Nanobody substitutions against a Nitzschia inconspicua fibronectin domain containing protein

A tryptophan sits in a loop of the target, a fibronectin domain containing protein from Nitzschia inconspicua, at a site it shares with several phenylalanines and a short stretch of helix.

Target sequence: MNVMSKNARTFKQDIGRWDVSNVEFIKGMFFYALEFNQNVGSWNVSNVRDMNEMFYGARQFNQDIGSWDVSNVETMYCMFHRVVEFNQGIGQWNISNVRDTNDMFGLAWAFNHSLRSWDISLVLDKRDMLPEDFPEIFHPLNL

Starting nanobody: QVQLQESGGGLVQAGGSLRLSCAASGNIDIIFLMGWYRQAPGKEREFVAAIFSGGNTLYADSVKGRFTISRDNAKNTVYLQMNSLKPEDTAVYYCASNLGLYWGQGTQVTVSS

Computed backbone of the complex, before any changes:
């Protein structure tokens, strides 16, 4: 019953084939899934509006999700917080509907891909969005 | 903290039905996916069914058409209706939130031939 206990065995089913195409709210889905690292890059997330904390504390997650259509997502609060291994290119994501990126990459120590193409000019809350010491050449232009 | 309490397990003859319940309590605002897993003796725990907060459902191939997952938001409770039960469905059934962030203690389902 320990929130921090390893439950990686529960992810042995191939969840990459799950049909999530009608899901609008996926927040917290992998919250503290400490050993989760399955390829979900083929998921159709185009109807998702809320990705808050989706990978919060998913310490080992590092799969290519760069092809996800996130254009309908409205909030990404803490989406990769404490995802210490994540280092995949997501600079091509269309985040134009996102209003909250607060602490999105907090403690995401491995993340080292450019976000310069992200238009965050309409993001209402972006406090502490980026990892500590994230290279300035990778920052969104309007940060 | 989230607590999950299963009920409804028991002994049933092949072809019969059972309905499992999983009541969630505590900090339930962080639960966006509820599901059922099962573990037969000597086997790994395997996925059975899940339901998202928006109502979308997922099933393992082995139970499609026989099991139905549903929820009652007013009671913070998820149900697994298990029809056409087979001896192969014998297992401890566990309720879980968010792909195993929180687990119940399990309820035994035994299907006799």
């Amino acid at each position: 019953m320990n929130v921090m206990s390893k439950n990686a065995r529960t992810f042995k089913q191939d969840i990459g084939r799950w049909d999530v195409s009608n899901v609008e709210f996926i927040k917290g889905m992998f919250f503290y899934a400490l050993e989760f690292n399955q390829n979900v890059g083929s998921w159709n997330v185009s109807n998702v509006r809320d990705m808050n904390e989706m990978f919060y504390g998913a310490r080992q997650f590092n799969q290519d999700i760069g092809s996800w259509d996130v254009s309908n997502v409205e909030t990404m609060y803490c989406m990769f917080h404490r995802v210490v291994e994540f280092n995949q290119g997501i600079g091509q994501w269309n985040i134009s509907n996102v209003r909250d990126t607060n602490d999105m990459f907090g403690l995401a120590w491995a993340f080292n891909h450019s976000l310069r193409s992200w238009d965050i000019s309409l993001v209402l809350d972006k406090r502490d969005m980026l990892p500590e010491d994230f290279p300035e050449i990778f920052h969104p232009l309007n940060l | 903290q989230v607590q999950l309490q299963e009920s409804g397990g028991g002994l049933v003859q092949a072809g019969g039905s059972l309905r499992l319940s999983c009541a969630a309590s505590g900090n339930i605002d962080i639960i966006f996916l509820m599901g059922w897993y099962r573990q037969a003796p000597g086997k790994e725990r395997e996925f059975v069914a899940a339901i998202f907060s928006g109502g979308n459902t997922l099933y393992a191939d082995s139970v499609k058409g026989r099991f139905t997952i549903s929820r009652d938001n007013a009671k913070n409770t998820v149900y697994l209706q298990m029809n056409s039960l087979k001896p192969e469905d014998t297992a401890v059934y566990y309720c879980a939130s968010n792909l195993g962030l929180y687990w119940g203690q399990g309820t035994q389902v035994t299907v006799s031939s």

All structures here are computed, and each outcome is a calculated assessment of the interface, not a measurement. Numbering runs sequentially along each chain, without an antibody scheme.

At the start, the binder's framework F47 and CDR2 L58 lie against that tryptophan, target W18, while CDR3 reaches target F11 and the run from M29 to Y32. Each candidate is made from and compared with the template, the best design so far.

Candidate 1 changes F to I at position 52, N to L at position 56 and L to S at position 99, and is predicted to diminish binding. In the template, the two CDR2 residues meet target V23, and L99 in CDR3 sits among target F11, W18, M29 and F30. The candidate has no reliable pose. Serine seems a poor match for that nonpolar cluster, but the substitutions cannot be judged separately.

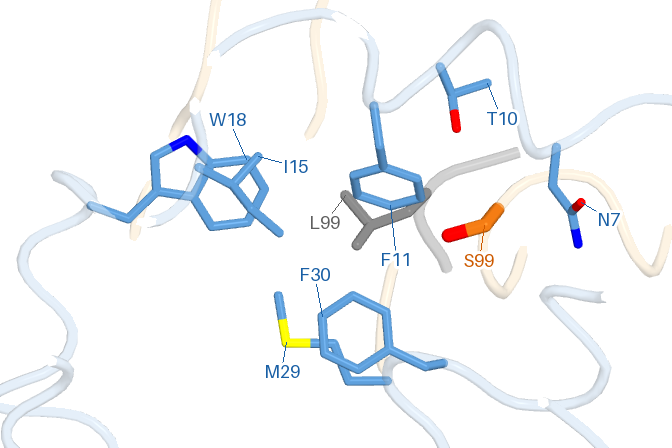
L to S at position 99, with the old side chain gray, the new one orange, and target residues including F11, W18, M29 and F30 blue. Dashes in these pictures mark polar contacts in a single prediction; the text goes by what most predictions agree on, which may be fewer bonds.

Candidate 2, L to Y at position 99, diminishes predicted binding. Tyrosine brings a longer, rigid side chain with a polar tip to the hydrophobic cluster that leucine contacts. The binder's placement becomes uncertain, so there are no new contacts to explain the loss.

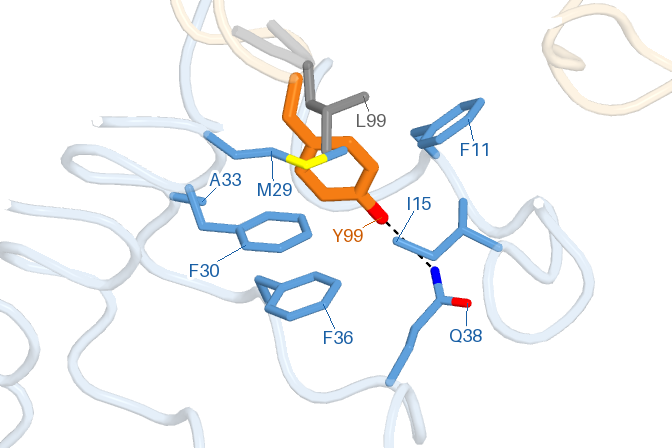
L to Y at position 99, with target F11, I15, M29, F30, F36 and Q38.

Candidate 3 changes F to S at position 52, and binding is expected to diminish. The template's CDR2 ring rests against target V23 and M29. Serine probably leaves those nonpolar side chains uncovered, although no dependable pose emerges to confirm this.

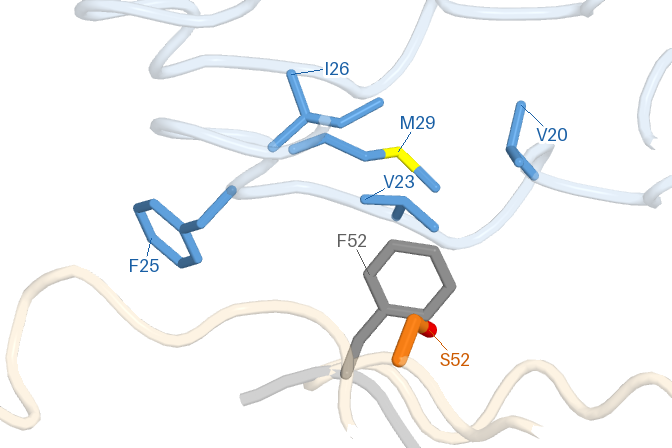
F to S at position 52, near target V23, I26 and M29.

Candidate 4, L to I at position 58, leaves predicted binding about the same. Both side chains touch target W18, which suggests that this contact tolerates a change in branching at equal size. The template keeps leucine.

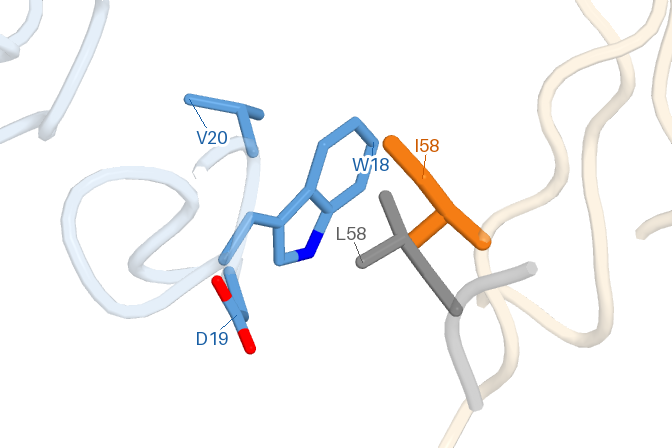
L to I at position 58, beside target W18, D19 and V20.

Candidate 5 combines N to F at position 56, L to F at position 99 and Y to K at position 102, and is predicted to diminish binding. Binder N56 and L99 both touch the target in the template, whereas Y102 in CDR3 has no consistent partner. With the new pose unresolved, the loss cannot be traced to any one of them.

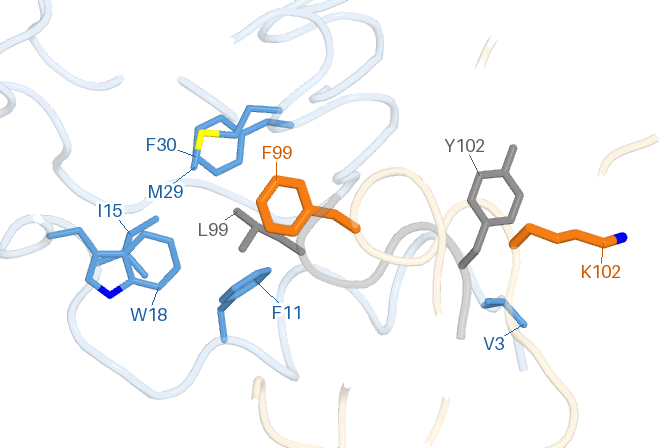
L to F at position 99 and Y to K at position 102, with target V3, F11, W18 and F30.

Candidate 6 carries F to Q at position 32, N to F at position 56 and G to L at position 100, which together diminish modelled binding. In the template, F32 of CDR1 lies over target K27 and G28, and the G100 backbone hydrogen bonds to target N7. Removing the ring or restricting the flexible glycine could disturb these contacts, but the candidate cannot be placed well enough to tell.

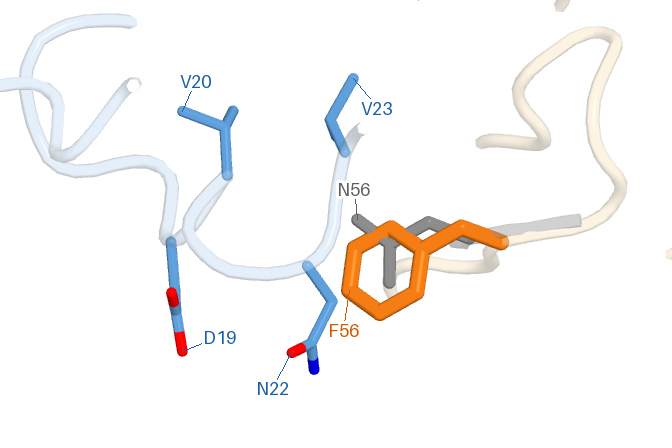
N to F at position 56, near target D19, V20, N22 and V23.

Candidate 7, L to F at position 58, is predicted to boost binding. The ring keeps the contact with target W18 and extends to V20, which neither leucine nor isoleucine reaches. Elsewhere, binder Y37 gains target F11, while binder L99 loses W18. The broader nonpolar surface plausibly accounts for the gain, and this candidate becomes the template.

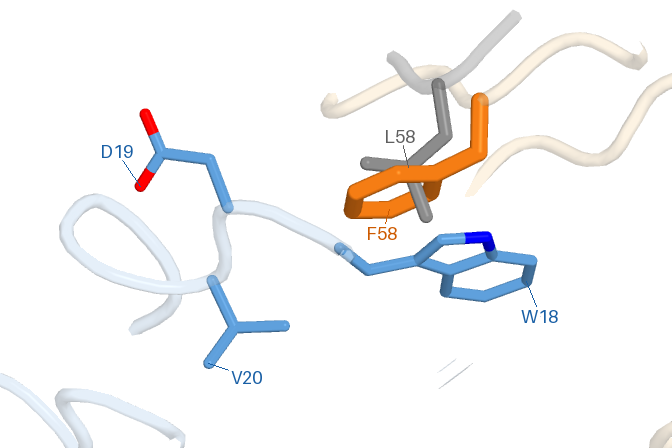
L to F at position 58, beside target W18, D19 and V20.

Candidate 8 makes L to Y at position 99 on the new template, and computed binding diminishes. Leucine here contacts target F11, M29 and F30, while the tyrosine variant has no well-defined pose. Having F58 is evidently not enough to accommodate it.

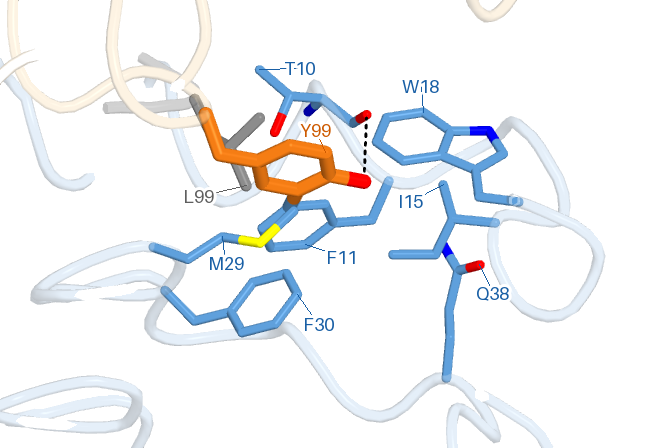
L to Y at position 99, among target F11, I15, W18, M29, F30 and Q38.

Candidate 9 changes F to L at position 58, L to Y at position 99 and G to L at position 100, and is predicted to boost binding. The pose shifts. Binder Y99 settles among target F11, I15, F30 and F36, hydrogen bonds to Q38, and forms a backbone-to-backbone hydrogen bond with M29. Binder L100 meets target A8 and F11, where glycine only grazed N7, and L58 keeps target W18 but gives up V20. New hydrogen bonds join binder R45 to target T10, the binder F47 backbone to target Q13, and binder N56 to the target N22 backbone. A salt bridge from binder E44 to target K12 is lost.

This sequence differs from candidate 2 only at position 100, so L100 appears to let the tyrosine fit, perhaps by supporting the shifted pose. L100 is also present in candidate 6, so it is no guarantee of a gain. Candidate 9 becomes the template.

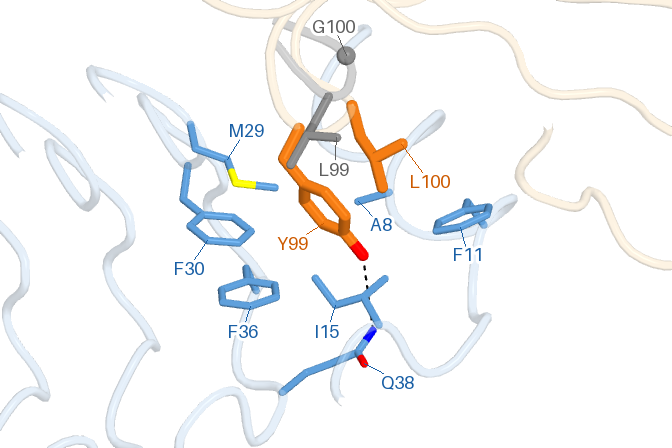
L to Y at position 99 and G to L at position 100, with target A8, F11, I15, M29, F30, F36 and Q38.

Candidate 10, N to I at position 56, is expected to diminish binding. Isoleucine touches target N22 and V23, but its side chain cannot make asparagine's hydrogen bond to the N22 backbone. Binder F32 also loses target F31. An amide seems to suit this stretch of target backbone better than a hydrocarbon.

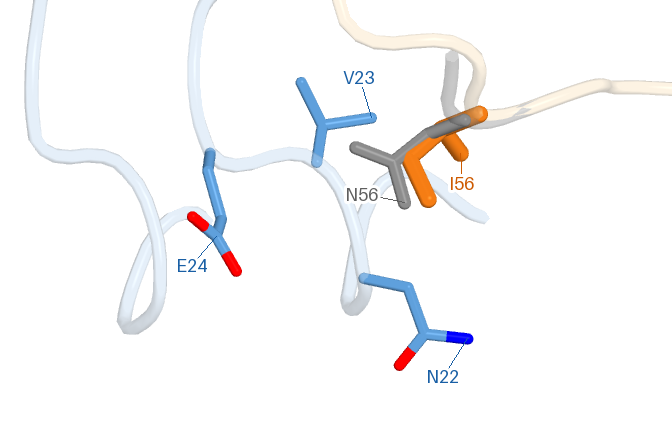
N to I at position 56, beside target N22, V23 and E24.

Candidate 11 brings F to I at position 52, L to F at position 101 and Y to R at position 102, and predicted binding diminishes sharply. The template's F52 covers target V23 and M29, its L101 meets target M4, F31 and Y32, and its Y102 makes no lasting contact. Separate hydrophobic patches are altered at once, and without a trustworthy pose their contributions remain unknown.

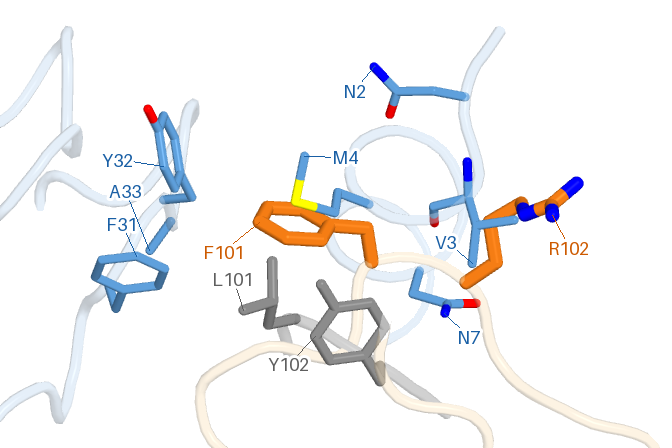
L to F at position 101 and Y to R at position 102, laid onto the template's pose, with target M4, N7, F31 and Y32.

Candidate 12, L to D at position 101, is predicted to diminish binding greatly. Leucine supplies a nonpolar surface to target M4, F31 and Y32. Aspartate is shorter and charged, and shielding it from water there is probably costly. The binder no longer finds a clear position.

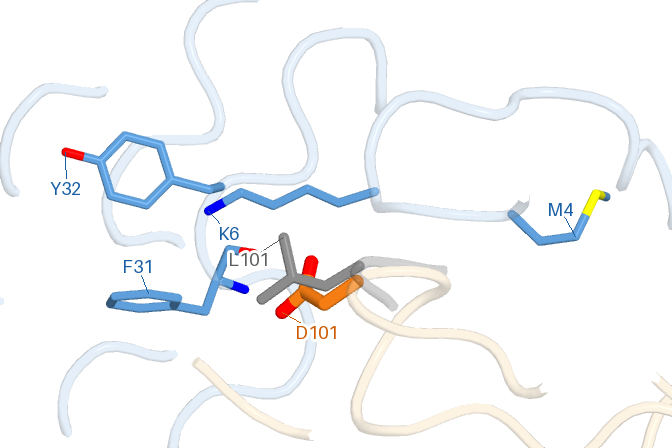
L to D at position 101, near target M4, K6, F31 and Y32.

Candidate 13 changes N to L at position 98, and modelled binding diminishes steeply. This CDR3 asparagine only brushes target G28, M29 and F31, and the variant's pose is uncertain, so contacts do not explain so large a loss. Asparagine may help shape the loop that presents the next three residues.

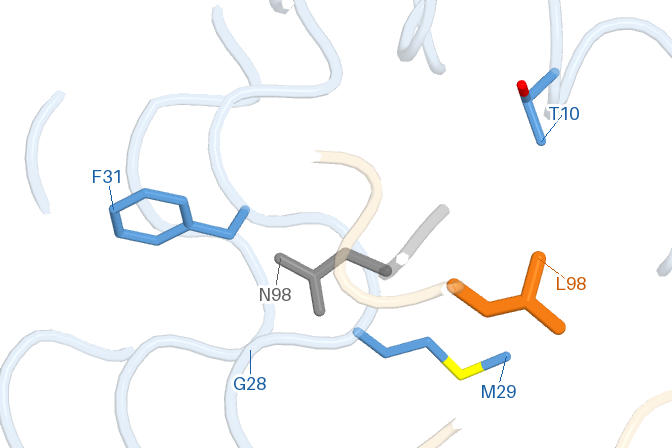
N to L at position 98, with target T10, G28, M29 and F31.

Candidate 14 combines G to S at position 54, N to S at position 56 and Y to W at position 99, and is predicted to diminish binding severely. In the template, G54 skims target F25, N56 bonds to the target N22 backbone, and Y99 bonds to target Q38. Tryptophan is bulkier and lacks tyrosine's hydroxyl, and serine has less reach than asparagine. Either could matter, but no reliable pose or single substitution settles it.

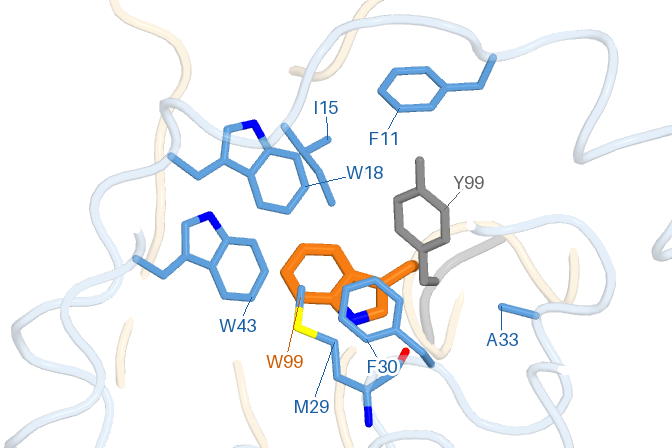
Y to W at position 99, laid onto the template's pose, with target F11, I15, W18, M29 and F30.

Candidate 15, L to I at position 33, boosts predicted binding. This CDR1 residue contacts target M29 both before and after. Elsewhere, binder N56 gains packing against target N22 and binder L58 reaches target D19, while binder R45 loses its hydrogen bond to target T10. Branching closer to the backbone may adjust how the neighbouring loops sit, though the local contact does not explain the gain. I33 is carried into the template.

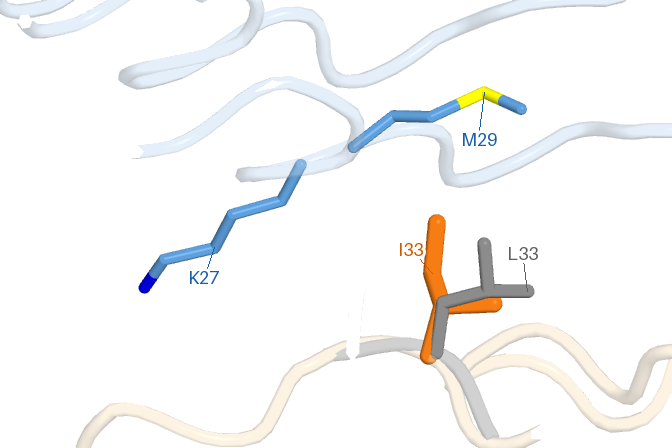
L to I at position 33, beside target K27 and M29.

Candidate 16 changes F to W at position 32, N to Y at position 98 and L to V at position 100, and binding is expected to diminish greatly. Binder W32 keeps target K27 but loses G28 and F31, which binder Y98 now occupies. Binder V100 retains target F11 and adds A8. Contacts from binder I30 to target F31 and from binder L58 to target D19 disappear. The new tyrosine may crowd CDR1 off its patch, but no variant isolates that effect.

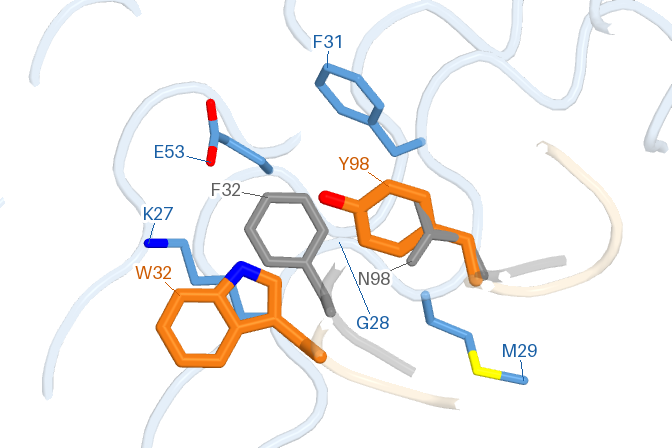
F to W at position 32 and N to Y at position 98, with target K27, G28, M29, F31 and E53.

The best design is candidate 15, which differs from the start by L to I at position 33, L to Y at position 99 and G to L at position 100. It is predicted to bind far better than the starting nanobody, and its interface is modelled with confidence.

Final sequence: QVQLQESGGGLVQAGGSLRLSCAASGNIDIIFIMGWYRQAPGKEREFVAAIFSGGNTLYADSVKGRFTISRDNAKNTVYLQMNSLKPEDTAVYYCASNYLLYWGQGTQVTVSS

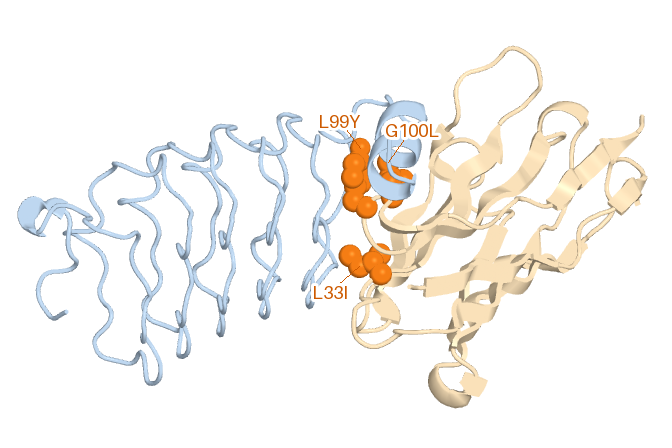
The whole final complex, with the target pale blue, the binder pale orange and the side chains that differ from the start as orange spheres.

The predictions favor a mostly hydrophobic binding surface with well-placed hydrogen bonds. At its centre, binder Y99 sits among target F11, I15, F30 and F36 and bonds to Q38, and it is favored only alongside leucine at position 100. Binder L101 covers target M4 and F31, and the framework aromatics Y37, F47 and W103 between them meet target F11, W18 and N7.

In CDR2, the predictions favor phenylalanine at position 52 for target V23, I26 and M29, and asparagine at position 56 for the target backbone at N22 and E24. Position 58 takes a nonpolar side chain against target W18: leucine in the final design, although phenylalanine does better in the starting background. In CDR1, binder I30 and F32 share target F31, and isoleucine is preferred to leucine at position 33.

The single substitutions to avoid are serine at position 52, isoleucine at 56, leucine at 98, aspartate at 101, and tyrosine at 99 while 100 remains glycine. Tryptophan at position 32 or 99 and tyrosine at 98 also look unpromising, though they appear only together with other substitutions.